Student: The target is the alkyl hydroperoxide reductase subunit C/thiol specific antioxidant domain-containing protein of Nonlabens spongiae: MFFFNINKFEELRAEIEAKDKIILTAETFSLTRLDGEEVSVNLHKRDTLLLNFWATWCKPCIEEMLVDDQTSKSKYYISLESLETIKGFMRKHPNINVDTYRLDSIELPFEPKKIPFYPYHLKIYDGKIVK

The starting nanobody, numbered sequentially: QVQLVESGGGLVQSGDSLRLSCTASGRDLFFYIMGWYRQAPGKRRELVADIRRGGRANYADSVKGRFTISRDNTKDTVYLQMNSLKPEDTAVYYCNARRLVDGGEYWGKGTQVTVSS

Backbone model:
């Protein structure tokens, strides 16, 4: 029997509404590789771009990363944690095969400068958030 | 910057074994997919094997069961154990380090492997 949980529905609606309030504010932004080098990401390219925000304390995020062989070149896994925290975590979890990056929250390419919930997946095409 | 130095190539007879090594400098190998490619005269460079940071390996069909790739992240070194060598394995073998998403592909200078019949 399927149970409709009103609290779960309200949580889902809030997540949808928070996502709808995100406004892109940059044409490009920089990500930090785990080796310390910077990579520029262009939000206006005519190819679907996936920004997947995660954190070392986010079990559902980690579960997604564990099953991803990352065959897409337009999917970025991004953490706002310190480079040291991310590197230490990745060394302890060698079976996570995705490339990941650090980004300072102030450098987020949208307003407000925070991740509304985790895991957070933002899809962008030609400078616009898409579904 | 990554510099890759291969060693262990040489001339052997059919059925022999060789072990290739590739040592990286400049970057921690842990964050890279490491691989071996080969190029025989007049042919395109082809993937032989690659290995991810956790040890998951992928092999060309022509070498499955005979070649084994491994990595030692504490020594910044990747290995290719080549068993039951055949004359068609004759090629220059190149070490490769790459990332999945953001470019950054590096090649060694190559080491010659020659298998006589």
């Amino acid at each position: 029997m399927f149970f409709f949980n009103i609290n779960k529905f309200e949580e889902l609606r809030a997540e949808i509404e928070a996502k709808d309030k995100i406004i892109l504010t940059a044409e490009t932004f920089s990500l930090t590789r785990l080796d310390g080098e910077e990579v520029s990401v262009n939000l206006h390219k005519r190819d679907t771009l996936l920004l997947n925000f995660w954190a070392t304390w986010c079990k559902p995020c980690i579960e997604e990363m564990l099953v991803d062989d990352q065959t897409s070149k337009s999917k970025y896994y991004i953490s706002l944690e310190s480079l040291e925290t991310i590197k230490g975590f990745m060394r302890k979890h060698p079976n996570i095969n995705v490339d990941t990056y650090r980004l300072d929250s102030i450098e987020l390419p949208f307003e407000p400068k925070k991740i509304p919930f985790y895991p957070y997946h933002l899809k962008i095409y030609d400078g616009k958030i898409v579904k | 910057q990554v510099q890759l130095v291969e060693s262990g190539g040489g001339l052997v007879q059919s059925g022999d074994s060789l072990r290739l090594s590739c040592t990286a400098s400049g970057r921690d190998l842990f964050f890279y997919i490491m691989g071996w490619y080969r190029q025989a005269p007049g042919k395109r460079r082809e993937l032989v094997a690659d290995i991810r940071r956790g040890g998951r390996a992928n092999y060309a069909d022509s070498v499955k069961g005979r070649f084994t790739i491994s990595r030692d992240n504490t020594k910044d070194t990747v290995y290719l154990q080549m068993n039951s060598l055949k004359p068609e394995d004759t090629a220059v073998y190149y070490c490769n380090a790459r990332r999945l998403v953001d470019g950054g592909e590096y090649w060694g200078k190559g080491t010659q492997v020659t298998v006589s019949s």

Tutor: All structures and binding effects here are predictions, not measurements.

Student: Is the G54N/R99Y variant a weaker or stronger partner for the target?

Tutor: Much stronger, the predictions suggest, and it becomes the current lead. In CDR3, tyrosine still lies against target R33 and D99, but removes a positive charge beside R33 and hydrogen-bonds to target L34's backbone. Relieving that repulsion plausibly helps, though neither substitution is isolated. CDR2's N54, like the glycine, only grazes target P94 and N95.

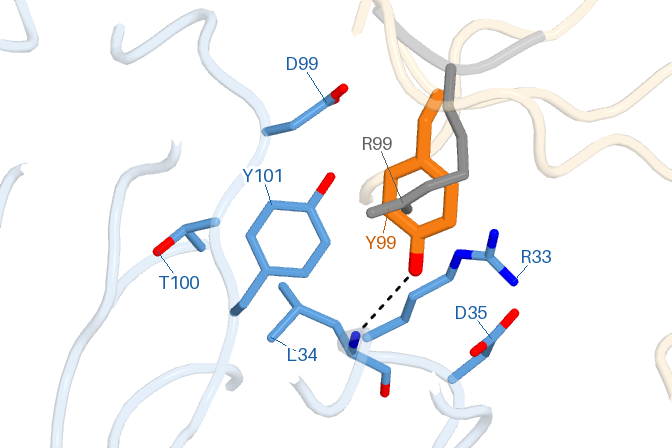
R99Y near target R33, L34 and D99, with the old side chain gray, the new orange and target residues blue. Throughout, dashed lines are the polar contacts of just the one model drawn; the text goes by what most predictions agree on, which may be fewer bonds.

Student: Categorise L100S: affinity-enhancing, affinity-reducing or affinity-neutral.

Tutor: Predicted to be affinity-reducing, so the current lead stays. This CDR3 serine adds hydrogen bonds to target K73 and D99 but gives up leucine's packing against target Q70, apparently a poor trade here.

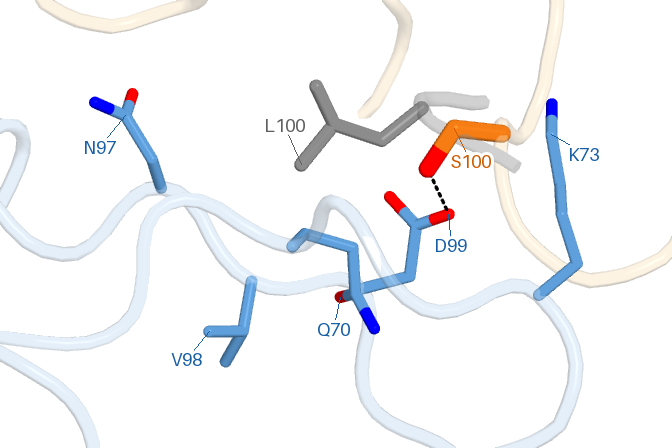
L100S beside target Q70, K73 and D99.

Student: How does F31V/R52H/L100S alter the interaction?

Tutor: The modelled interaction is enhanced, making this the current lead. CDR1's V31 keeps touching target L34 but leaves D35. CDR2's H52 adds a hydrogen bond to target N97, where arginine only packed, and binder R53 and N54 also bond to N97. S100 again trades Q70 for a backbone bond to K73. Since it hurts alone, the gain probably involves its companions.

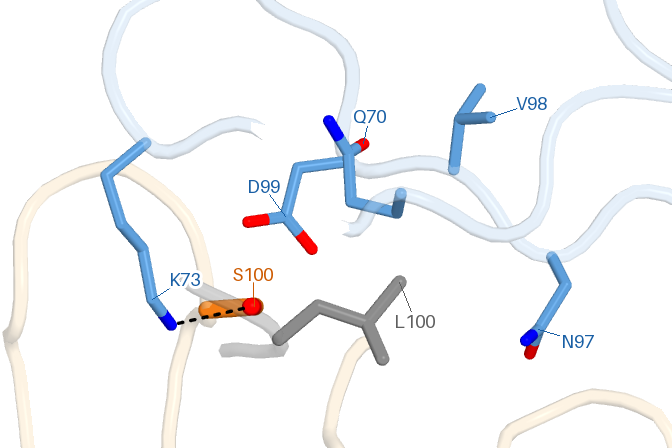
L100S with target Q70, K73, N97 and D99.

Student: Does F30E/R56N/Y99M make a weaker or stronger partner?

Tutor: Far weaker, by prediction. CDR1's F30 rests against target helix residues K87, M90 and R91; glutamate replaces that packing with a salt bridge to R91. M99 loses tyrosine's hydrogen bonds, and CDR2's N56 loses arginine's faint contact with target D69 and N97. Any of these could contribute.

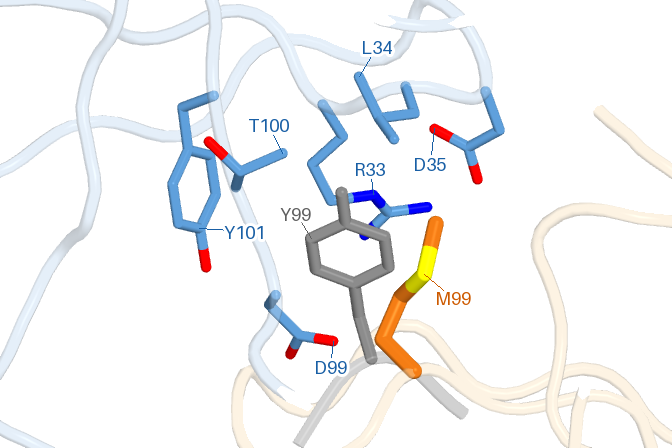
Y99M among target R33, L34, D35 and D99.

Student: Which category fits F30H/H52N?

Tutor: Strongly affinity-reducing, as modelled. H30 keeps target M90 and R91 but loses K87, while N52 touches target N97 without histidine's hydrogen bond. Binder R53 also loses three bonds to the target backbone. The helix may prefer a hydrophobic ring, though position 52 shares suspicion.

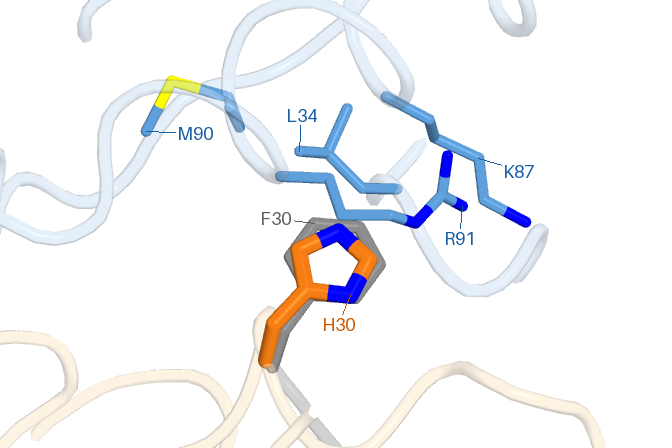
F30H facing target K87, M90 and R91.

Student: What does Y99R/D102E do to the interaction?

Tutor: It is predicted to be greatly diminished, with no reliable binding arrangement to inspect. In the current lead, CDR3's D102 forms a salt bridge with target R33 and a hydrogen bond with target Y101. Lengthening it while restoring a positive charge at 99 may upset that region.

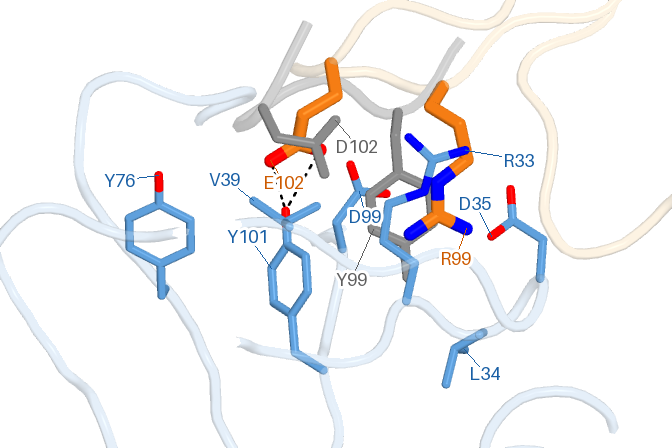
Y99R/D102E near target R33, V39 and Y101, in an uncertain placement.

Student: Is R56H/Y99F/D102Y weaker or stronger?

Tutor: Much weaker, the model suggests. Y102 gives up the R33 salt bridge and Y101 bond, moving to target K73, S74 and Y76. F99 still packs on R33 but loses tyrosine's hydrogen bonds, and H56 makes no lasting contact. Losing the charge pair is a plausible cause, but isn't isolated.

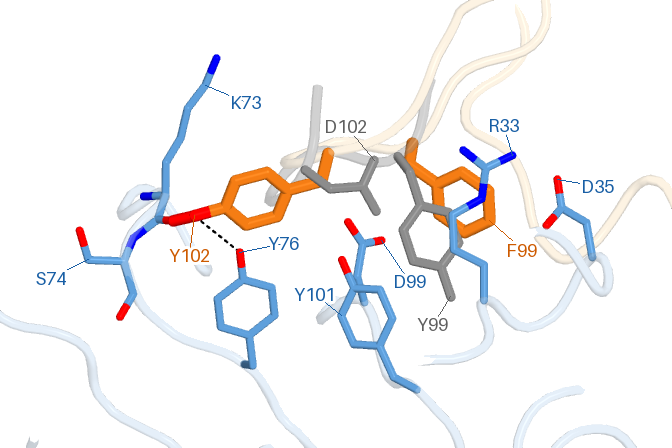
Y99F/D102Y with target R33, K73, Y76 and Y101.

Student: How would you categorise R27Q/Y99H/D102E?

Tutor: Sharply affinity-reducing in the prediction. E102 keeps the negative charge yet misses target R33, bonding to Y76 instead, so side-chain length may matter. H99 exchanges bonds to the target backbone for one to D35. CDR1's Q27 also turns to D35, losing the backbone bond to target R91.

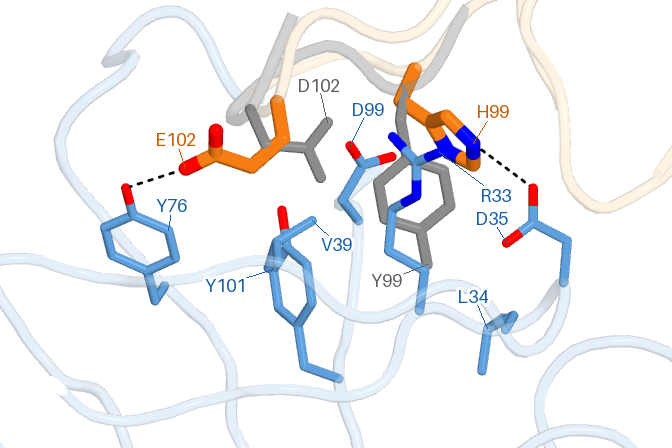
Y99H/D102E around target R33, D35, Y76 and Y101.

Student: How does R27I alter the interaction?

Tutor: The computed interaction is greatly diminished. Isoleucine makes no persistent contact, and the bond to target R91 disappears. That bond uses the binder's backbone, so the effect may be an indirect loop shift. Binder Q1 and Y106 also lose bonds to target E37 and R33, respectively.

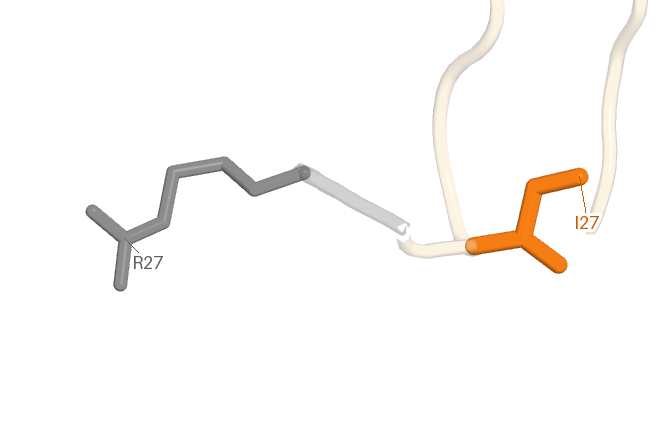
R27I, with the old binder laid onto the new pose and no target residue close enough to draw.

Student: Is the N54S variant a weaker or stronger partner?

Tutor: Weaker, in the prediction. In the current lead, N54 packs against target N95 and N97, and its backbone bonds to P94 and N97. Serine retains only the P94 bond, and binder H52 and R53 lose hydrogen bonds too. Asparagine seems to help seat CDR2 on this target loop.

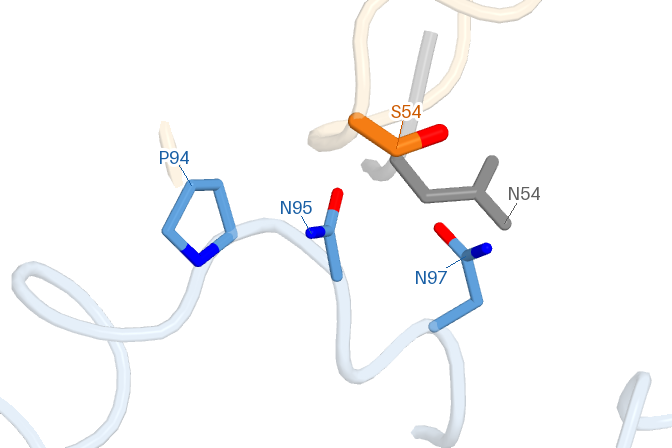
N54S beside target P94, N95 and N97.

Student: Categorise Y99V/Y106V.

Tutor: Predicted to be strongly affinity-reducing. V99 touches target R33 and D35 without tyrosine's hydrogen bonds, while V106, further along CDR3, loses its bond to R33 altogether. This step cannot separate the two losses.

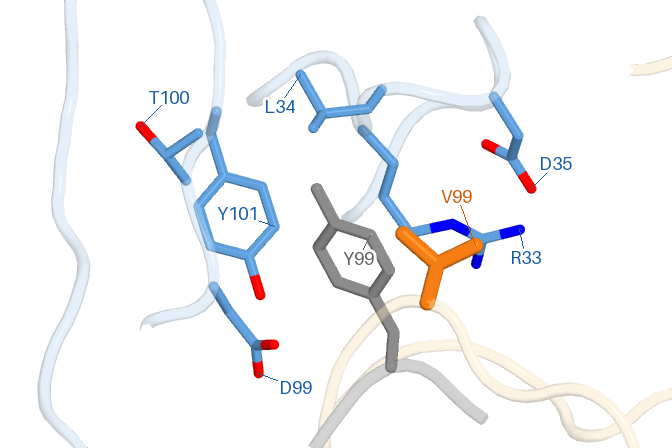
Y99V near target R33, L34 and D35.

Student: State how Y32G/V101K changes the interaction.

Tutor: It is greatly diminished, according to the model. Glycine removes CDR1's packing and hydrogen bond with target D35. In CDR3, V101 nestles among target Q70, K73, Y76 and D99; lysine reaches toward K75 and Y101. Despite new bonds to the target backbone, a positive charge may sit poorly among those lysines.

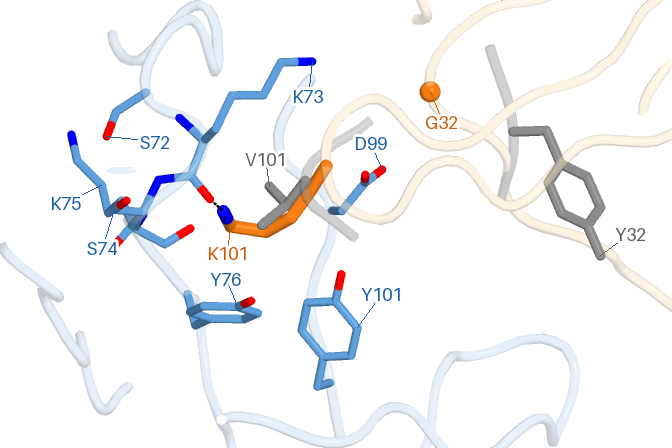
V101K/Y32G with target K73, K75, Y76 and D99.

Student: Does V31F/H52R/Y99R give a weaker or stronger partner?

Tutor: Far weaker, by prediction, and no placement is trustworthy enough to read contacts from. These reversions leave only N54 and S100 changed from the start, so that pair seems insufficient. Renewed repulsion between binder R99 and target R33 may contribute.

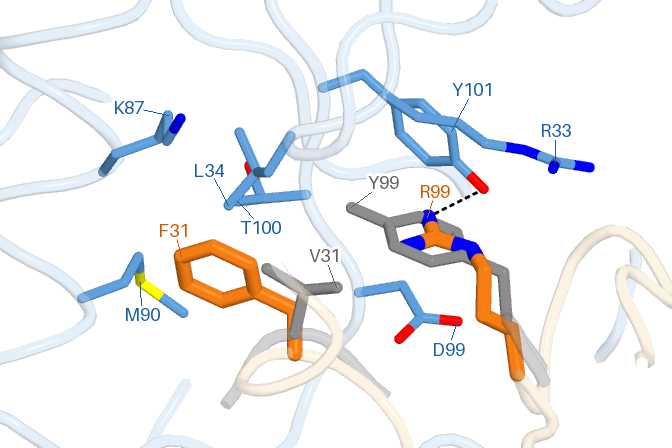
Y99R/V31F near target R33, L34 and D99, in an uncertain placement.

Student: Which category fits G104W?

Tutor: Heavily affinity-reducing, as computed. Both residues merely brush target R33, so direct contacts explain little. Binder D102 loses its bond to target Y101, and binder Y106 its bond to R33, suggesting that tryptophan's bulk distorts CDR3.

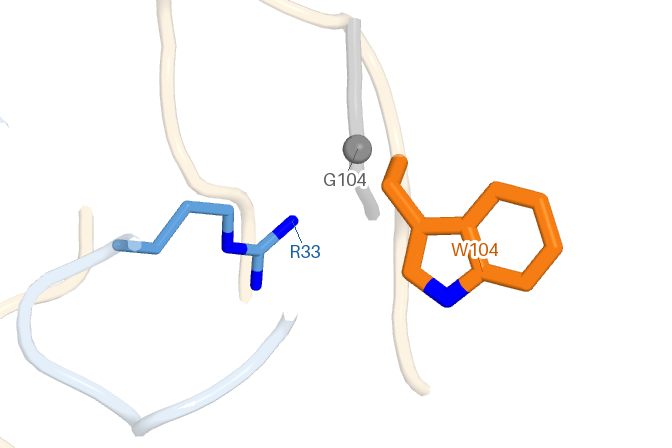
G104W beside target R33.

Student: How does Y99T alter the interaction?

Tutor: The predicted interaction is enhanced, and this becomes the current lead. Threonine packs only against target R33, so tyrosine's ring and hydrogen bonds prove dispensable. Meanwhile binder F30, S100 and D102 gain packing on target L34, Q70 and R33, respectively. Neighbours may settle better around threonine, though size alone is no guarantee: valine fares badly, albeit alongside Y106V.

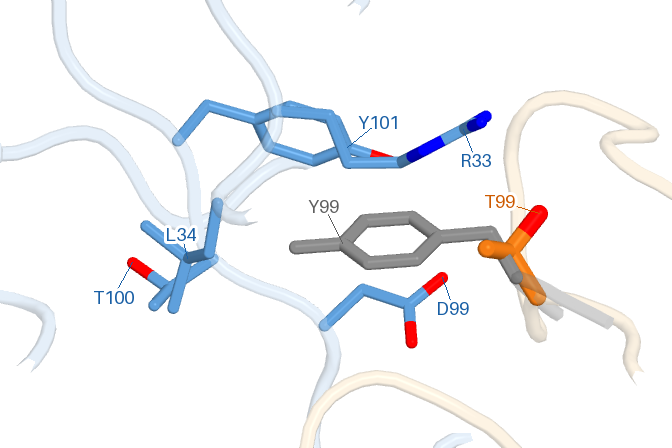
Y99T with target R33, L34, D99 and Y101.

Student: Which design is best overall?

Tutor: That one, carrying F31V/R52H/G54N/R99T/L100S. It is predicted to bind far better than the start, with a confidently modelled interface: QVQLVESGGGLVQSGDSLRLSCTASGRDLFVYIMGWYRQAPGKRRELVADIHRNGRANYADSVKGRFTISRDNTKDTVYLQMNSLKPEDTAVYYCNARTSVDGGEYWGKGTQVTVSS

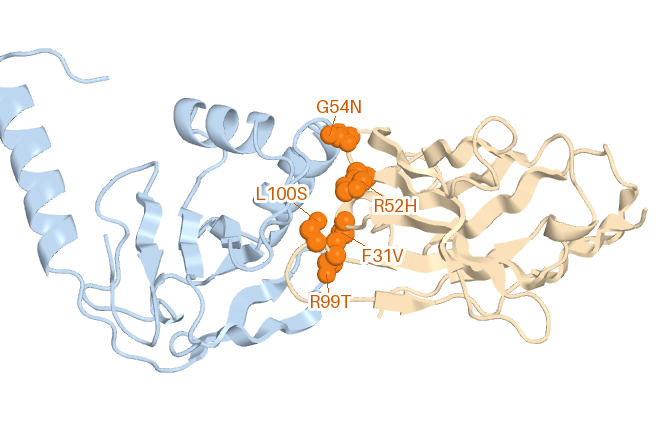
The final complex, with the target pale blue, the binder pale orange and side chains that differ from the start as orange spheres.

Student: What does this target want from a binder?

Tutor: Around target R33, the predictions favor an uncharged residue at binder position 99, threonine best, with a short acid at 102 and tyrosine at 106. In CDR1, they favor arginine at 27, hydrophobic F30 against the target helix, V31 on target L34 and Y32 bonding to target D35. CDR2 suits hydrogen-bonding H52, R53 and N54 along the target loop around N97. Compact V101 fits beside target Y76, while S100 succeeds only in combination.

They disfavor isoleucine at 27, serine at 54 and tryptophan at 104. On less direct evidence, from combined substitutions, they also disfavor arginine at 99, lysine at 101, polar residues at 30 and longer side chains at 102.